# Substitutions in a minibinder against a Microlunatus dioxygenase LigB subunit

The starting design is a helical minibinder of 76 residues, modelled against the catalytic LigB subunit of an aromatic ring-opening dioxygenase from Microlunatus.

Target sequence: MRLLNLPGAPILLPRVGGRTDPAAALRAVCLRAVDEVLDDSIRRVIVLAAGDETADWSSDLPDPIGRLTGAAGSEPSLPLPLAVGRRLVGHRSEPQAAPELILRTVAGSDRADDDADLIIGIADGSALAHPGGPAAVHPRADDFDRQLVRAWRSGDPATLAALDRQLATEVMATGGPVWQQLARSAGGSDYQTKINFADAPFGVFYLVANWT

Starting design: MKKILEELLEKFDFDDINDDEFVKIINFLFKFSGYSPIWKKDLYDILIFYAKESGNDEDVKKISKIIKNIIEEYIK

Here is the predicted structure of the unmutated complex.
Amino acid sequence: MRLLNLPGAPILLPRVGGRTDPAAALRAVCLRAVDEVLDDSIRRVIVLAAGDETADWSSDLPDPIGRLTGAAGSEPSLPLPLAVGRRLVGHRSEPQAAPELILRTVAGSDRADDDADLIIGIADGSALAHPGGPAAVHPRADDFDRQLVRAWRSGDPATLAALDRQLATEVMATGGPVWQQLARSAGGSDYQTKINFADAPFGVFYLVANWT
Amino acid sequence: MKKILEELLEKFDFDDINDDEFVKIINFLFKFSGYSPIWKKDLYDILIFYAKESGNDEDVKKISKIIKNIIEEYIK
């Protein structure tokens, strides 16, 4: 089983960043990171994001922003982070070669899914980490983001499961339920880590990391 | 939420905001759109408007005024 953490930044979707597309570099890193883990051996992919409830969502649902044509959209639409994940995964797959794609929100950490070949967590670090960001800096945001990076670098699911969830809430890190689910599904403790990106270019800490 | 939004209004001059600041504000506000149905709808409408108007300095100023008004109404 392979695991990947991707940012859930809305600016990763087309046109949300406007004409300047300031997310272009981050998107390229995300797409390359998907390519590194999504090969012909991967038949079943789960995309996880935090949500109000633990639920599976149809991969055919419209994204909440993709209705730029003005056509009346049917409700419901995908939760925004799942729409981001679907788009990042879908850039590589042709329909005939595409893996089975499951889009899932998690509200708690009491589910496990051990039968996927790849699990992609859409999860961000603190939203209060950077003086140049839109919100006031929380004094412990950098500490949380360092704990997150160390947990991924360890290659040990138990270390990822042990992230300080109270601190995550205080620093508005939205990935807590996702990392708990990833850790539960990972099972083993012998992962090799690659970190493709770990920074807060827009005031939210983004992590692009895989376990193989 | 109110305190974070008040700080946002103090930190940025929404009448004279550049593209880099605008992107940071939009990206941040979307993280919190799930906390209120009112915020979610307003933010989606703003993004649809921005995408249709092909983000430039004039469009950024229009949208920034809308965002400022929404934040001020929420804080009241």

The binder's first helix lies along the target loop around Pro134. Its second helix supplies most of the interface, reaching target Ile11, Asp124, Met172 and Phe202, while its third rests against target Arg15, Pro64 and Leu68.

All structures and effects on binding reported here come from computation, not experiment. Each step modifies the incumbent, the best design up to that point.

## Step 1: E7D and F32M

E7D with F32M seems to leave predicted affinity intact. In the binder's first helix, Asp7 only grazes target Ala136, as glutamate did. In the second, Met32 takes over the phenylalanine's contact with target Met172, suggesting that an aromatic ring is dispensable there. Neither substitution is kept.

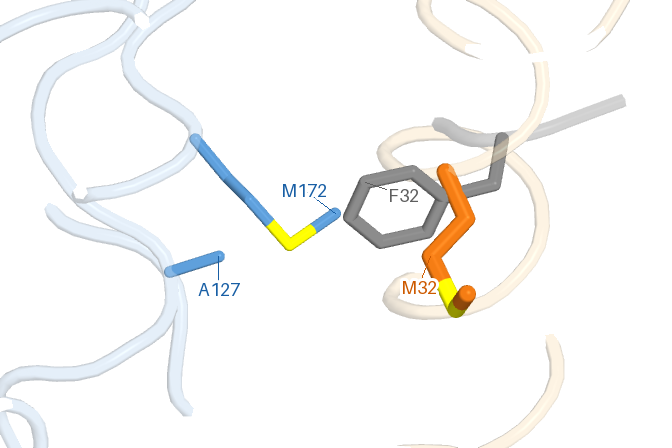
F32M near target Ala127 and Met172, with the old side chain gray, the new one orange and target residues blue. Throughout, dashed lines are the polar contacts of just the one model drawn; the discussion ignores those that don't recur across predictions.

## Step 2: K11R, F30I and Y50E

The binder carrying K11R, F30I and Y50E is predicted to match the incumbent. Like lysine, Arg11 hydrogen-bonds to the backbone of target Pro131 and Gly133, and Ile30 preserves the nonpolar contact with target Pro10 and Leu80. Glu50 replaces ring packing against target Gly18 with a backbone hydrogen bond. The incumbent stays.

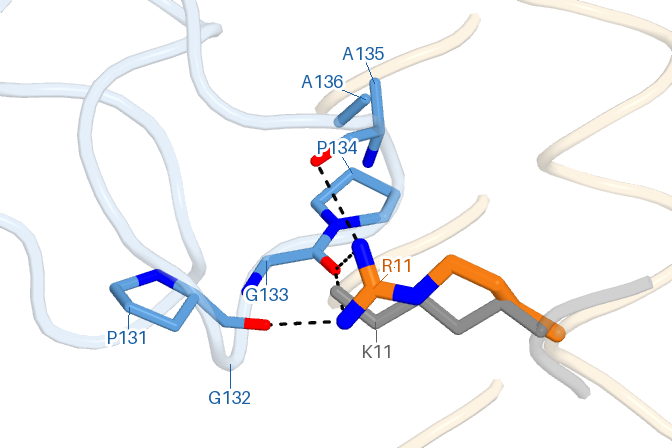
K11R beside the target loop from Pro131 to Ala136.

## Step 3: F12Y and G34F

The F12Y/G34F variant's predicted binding outperforms the incumbent's. Tyr12 rests against target Pro134 as phenylalanine did. In the second helix, Gly34 had no lasting contact, whereas Phe34 reaches target Ala50 and Thr174. Covering this vacant surface plausibly explains the gain, although neither substitution is tested alone. Both are carried forward.

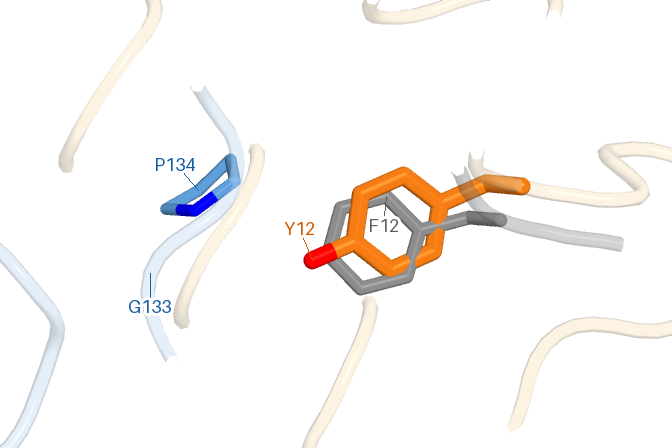
F12Y beside target Gly133 and Pro134.

## Step 4: K11M and Y50T

The K11M/Y50T variant probably binds worse, according to the prediction. Met11 touches target Gly133 and Pro134 but cannot donate the lysine side chain's hydrogen bond. In the third helix, the smaller Thr50 keeps target Val16 and loses Gly18. Either loss could matter, and the pair is dropped.

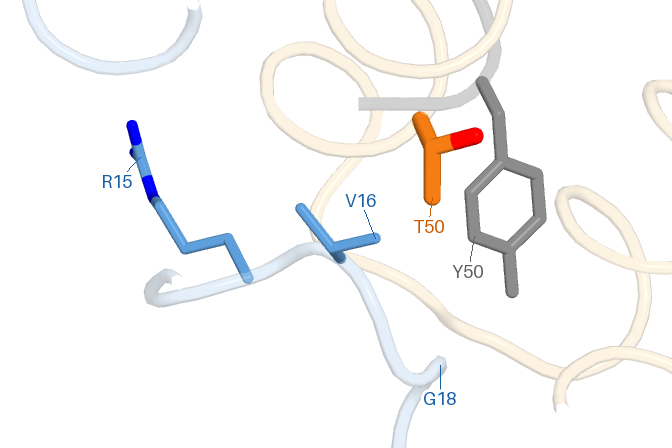
Y50T near target Arg15, Val16 and Gly18.

## Step 5: D19A, N27F and N56D

Carrying D19A, N27F and N56D, the binder is impaired in predicted binding relative to the incumbent. Ala19 and Asp56 give up marginal contacts with target Arg19, while Phe27 meets target Ile11 as asparagine did. Binder Tyr44 also loses its hydrogen bond to target Leu80, so the bulky ring may be shifting the fit. None is retained.

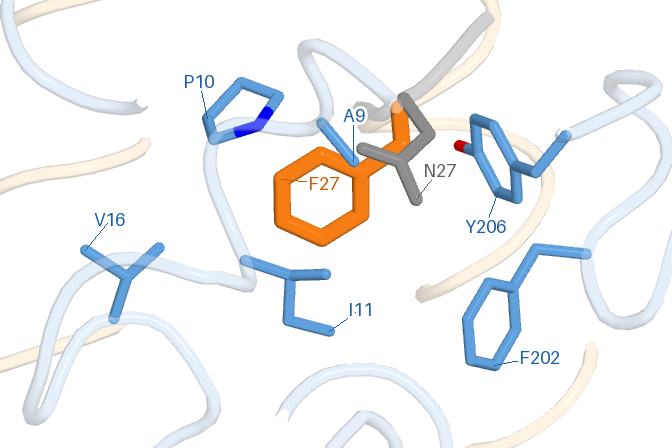
N27F among target Pro10, Ile11, Phe202 and Tyr206.

## Step 6: K24Y, L47Y and A51L

K24Y, L47Y and A51L together seem to diminish predicted affinity. In the incumbent, Lys24 lies against target Pro134 and Phe202, Leu47 brushes a nonpolar patch including target Ile65, and Ala51 touches target Leu68. The variant cannot be placed reliably, so crowding by the larger side chains remains a conjecture. The incumbent stands.

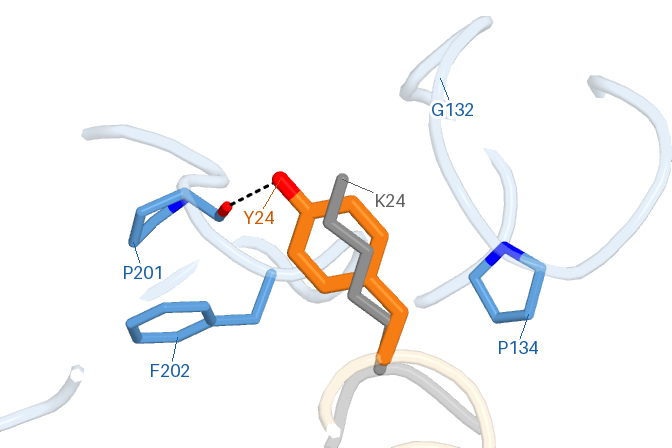
K24Y near target Gly132, Pro134, Pro201 and Phe202.

## Step 7: E7L, Y12L and Y35I

With E7L, Y12L and Y35I, the binder is expected to underperform the incumbent. Leu7 makes fuller contact with target Ala136, while Leu12 and Ile35 keep the tyrosines' partners, target Pro134 and Met172 respectively. The rings may cover these residues better, but the contacts do not clearly explain the decline. All are discarded.

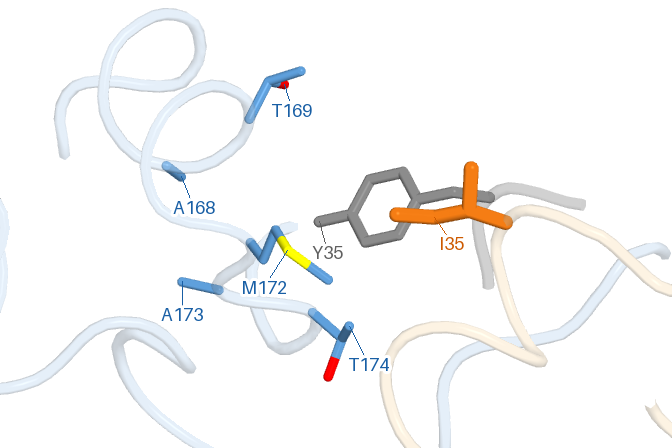
Y35I near target Thr169, Met172 and Ala173.

## Step 8: L8M and F28M

In computed binding, the L8M/F28M variant surpasses the incumbent. Binder Met8 stays against target Pro134. Met28 keeps target Pro134 and Met172 but gives up the ring's contacts with Ala127, Leu128 and Ala135.

Meanwhile, binder Glu7 and Lys11 gain hydrogen bonds to the backbone of target Ala136 and Pro131, respectively. The flexible methionines may let the first helix settle against this loop. Both are adopted.

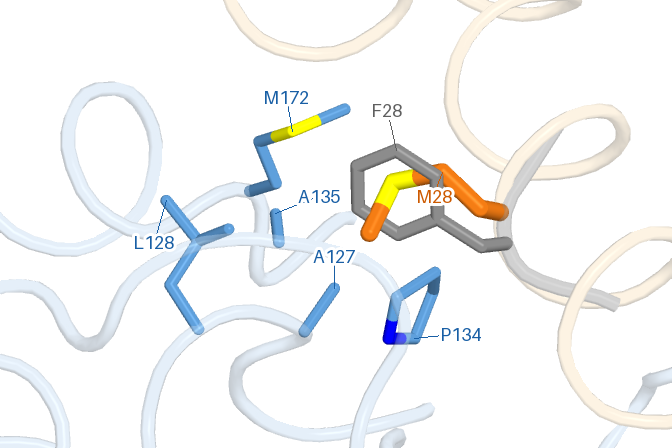
F28M among target Ala127, Leu128, Pro134, Ala135 and Met172.

## Step 9: D19T and V23I

The D19T/V23I variant probably binds far worse, as modelled. In the incumbent, Asp19 now hydrogen-bonds to the backbone of target Arg19 and Thr20 and to the Thr20 side chain, whereas Thr19 holds no lasting contact. Ile23 retains most of valine's partners, including target Ile11 and Phe202. The lost polar network is the likelier cause, and the pair is set aside.

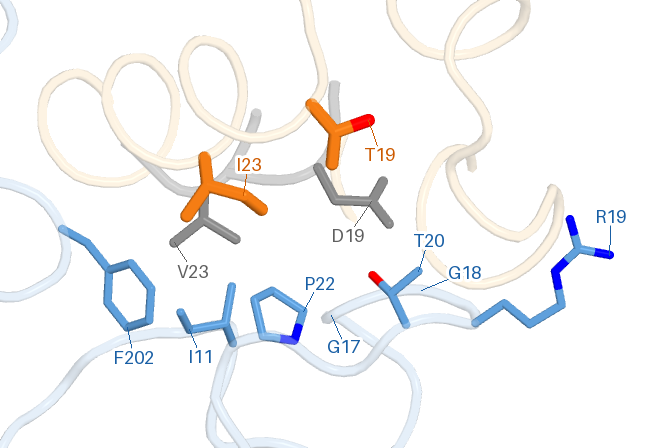
V23I and D19T near target Ile11, Arg19, Thr20, Pro22 and Phe202.

## Step 10: E7Q, D19E and K31Q

Carrying E7Q, D19E and K31Q, the binder improves on the incumbent in predicted binding. Gln7 keeps the backbone hydrogen bond to target Ala136 and adds packing there. Glu19 preserves hydrogen bonds to target Arg19 and Thr20.

Gln31 loses lysine's bond to target Thr174 but still engages the backbone of target Gly125 and Met172. A neutral amide may be easier to bury than a charge, although the credit cannot be divided. This variant becomes the incumbent.

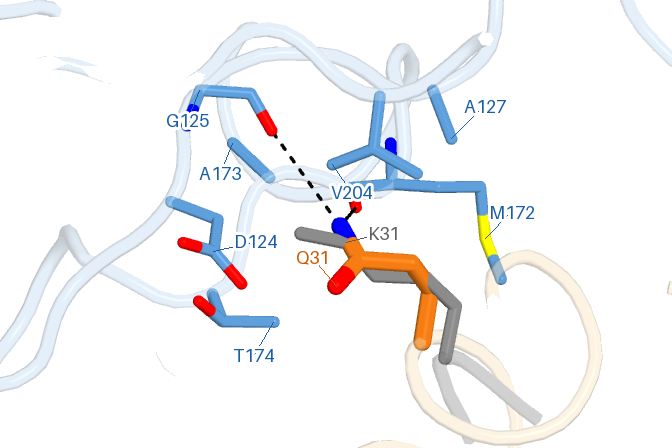
K31Q among target Asp124, Gly125, Met172, Thr174 and Val204.

## Step 11: K40Y, Y44A and Y50F

K40Y, Y44A and Y50F, all in the third helix, seem to diminish predicted affinity sharply. Ala44 abandons tyrosine's packing against target Pro64 and Leu80 and its hydrogen bond to the Leu80 backbone. Tyr40 takes over Leu80 but forfeits the salt bridge to target Asp52, apparently a poor exchange. Phe50 stays on target Val16 and shifts from Gly18 to Gly17. The incumbent remains.

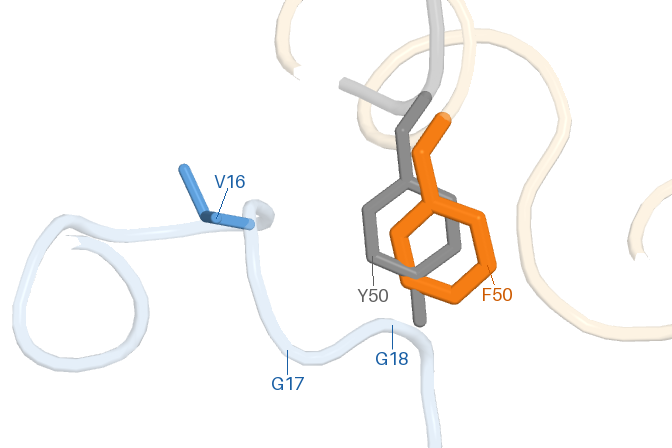
Y50F beside target Val16, Gly17 and Gly18.

## Step 12: Q7Y and A51E

The binder bearing Q7Y and A51E is predicted to fall far below the incumbent. Tyr7 spreads over target Pro134 to Ala136 but loses glutamine's hydrogen bond. Glu51 adds a salt bridge to target Arg15, which alanine simply rested against. The lost bond may contribute, but the contacts do not explain so large a drop. Neither is kept.

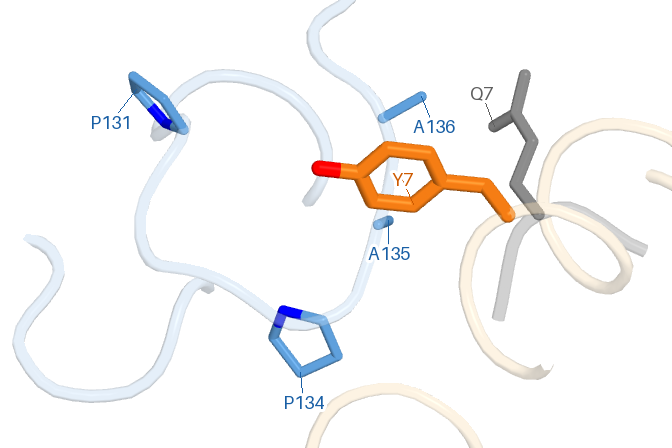
Q7Y beside target Pro134, Ala135 and Ala136.

## Step 13: E19N and F34L

The E19N/F34L variant's modelled binding falls well short of the incumbent's. Asn19 keeps a hydrogen bond to target Thr20 but loses the one to the Arg19 backbone. Leu34 touches target Pro81 and Thr174 without reaching Ala50. Both replacements are shorter and may lack the necessary reach, and both are dropped.

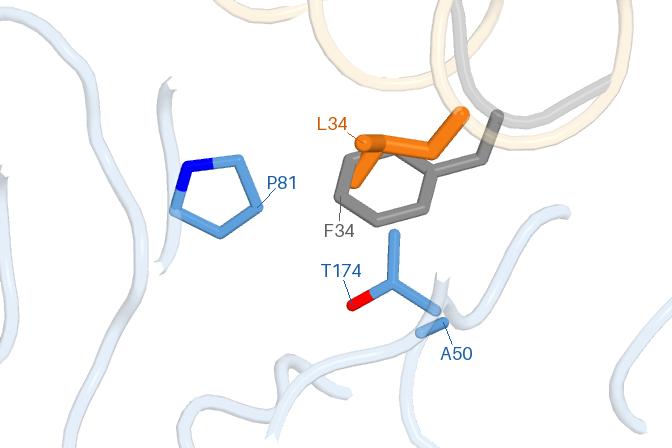
F34L near target Ala50, Pro81 and Thr174.

## Step 14: Q31E, P37K and Y44E

The Q31E/P37K/Y44E variant probably binds much worse, by computation. Glu31 cannot donate glutamine's hydrogen bonds and places a negative charge beside target Asp124. Glu44 loses the tyrosine's hold on target Pro64 and Leu80. Lys37 forms a salt bridge with target Asp52, which proline only skimmed, but this apparently fails to compensate. The incumbent is unchanged.

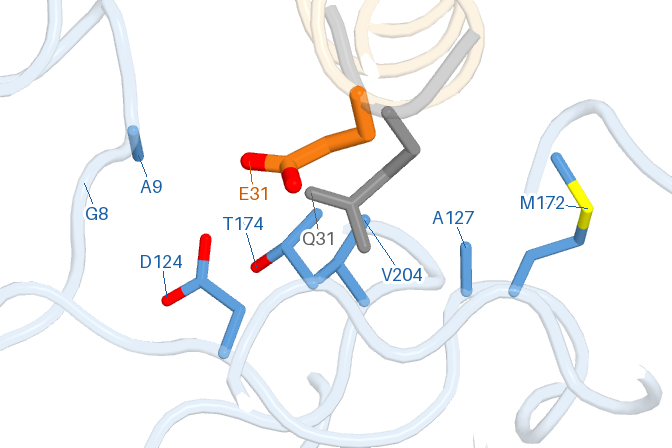
Q31E near target Asp124, Ala127, Met172 and Val204.

## Step 15: N27I, Y35V and K40Q

Carrying N27I, Y35V and K40Q, the binder is severely impaired in predicted binding. Ile27 trades a hydrogen bond to target Tyr206 for nonpolar contacts with target Ile11, Phe202 and Val204. Val35 loses tyrosine's contacts with target Thr169, Met172 and Ala173, and Gln40 loses the salt bridge to target Asp52. These losses plausibly outweigh the new packing, and none of the substitutions advances.

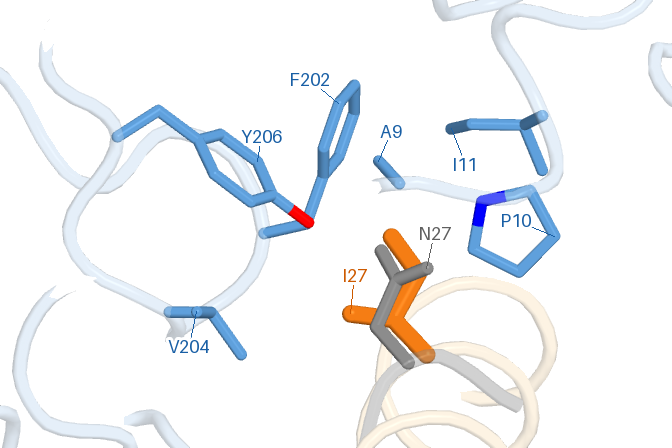
N27I among target Ile11, Phe202, Val204 and Tyr206.

## Step 16: K11Y and K52T

K11Y with K52T seems to lower predicted affinity. Binder position 52 has no lasting contact before or after, which points to position 11. Tyr11 exchanges lysine's backbone hydrogen bonds to target Pro131 and Gly133 for a bond to Gly132, possibly displacing binder Lys24, which loses that partner. The incumbent is retained.

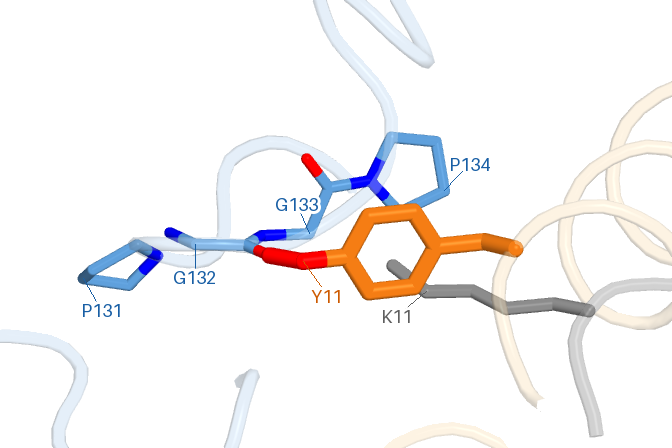
K11Y beside the target loop from Pro131 to Pro134.

## Step 17: V23I, N27A and F30Y

With V23I, N27A and F30Y, the binder is expected to outperform the incumbent. Tyr30 keeps the ring against target Pro10 and Leu80 and adds a hydrogen bond to the backbone of target Gly8, which suits its hydroxyl. Ala27 gives up the bond to target Tyr206 but may leave room for its neighbors.

Ile23 adds target Pro22 to valine's contacts, and its presence here supports attributing the decline in step 9 to D19T. All three are carried forward.

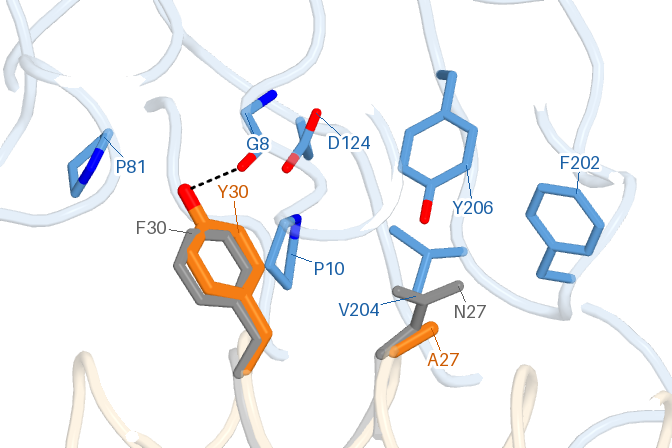
F30Y and N27A near target Gly8, Pro10, Val204 and Tyr206.

## Step 18: Q7E and F34M

The Q7E/F34M variant's predicted binding underperforms the incumbent's. Glu7 keeps glutamine's contacts with target Ala136, and Met34 keeps the ring's contacts with target Ala50, Pro81 and Thr174. Binder Met28 loses target Met172, but the contacts otherwise offer little explanation. Neither substitution is adopted.

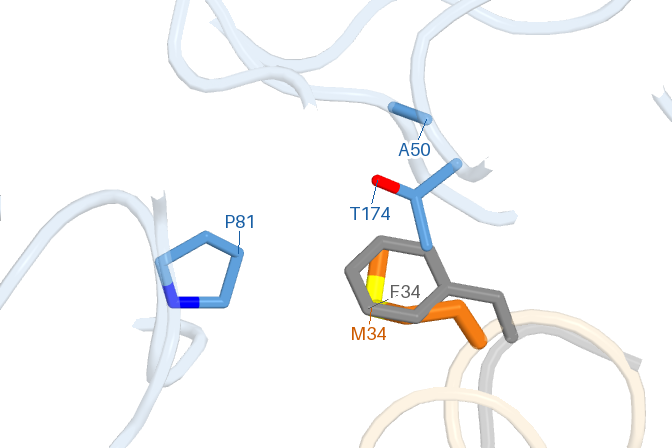
F34M near target Ala50, Pro81 and Thr174.

## Final design and what the predictions favor

The best design is that of step 17, carrying E7Q, L8M, F12Y, D19E, V23I, N27A, F28M, F30Y, K31Q and G34F. Its interface is confidently modelled, and it is predicted to bind far better than the starting design.

Final design: MKKILEQMLEKYDFDDINEDEFIKIIAMLYQFSFYSPIWKKDLYDILIFYAKESGNDEDVKKISKIIKNIIEEYIK

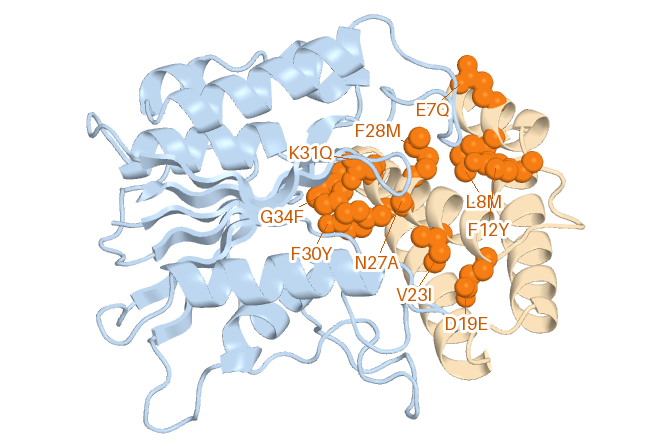
The final complex, with the target pale blue, the binder pale orange and side chains that differ from the start as orange spheres.

Because the substitutions come in groups, preferences at single positions are inferences. In the binder's second helix, the predictions favor aromatic rings at 30, 34 and 35, over target Pro10, Pro81 and Met172 respectively, with hydroxyls at 30 and 35 to reach the backbone. They also favor a flexible nonpolar residue at 28, a small one at 27, an acidic one at 19 beside target Arg19 and Thr20, and a neutral hydrogen-bond donor at 31.

Along the target loop from Pro131 to Ala136, the favored binder has Gln7 and lysine or arginine at 11 bonding to the backbone, with Met8, Tyr12 and Lys24 against target Pro134. In its third helix, it keeps Lys40 opposite target Asp52 and Tyr44 against target Pro64 and Leu80.

The predictions argue against a negative charge beside target Asp124, bulk at binder position 27, loss of the ring at 34, 35 or 44, and trading established backbone hydrogen bonds for extra packing.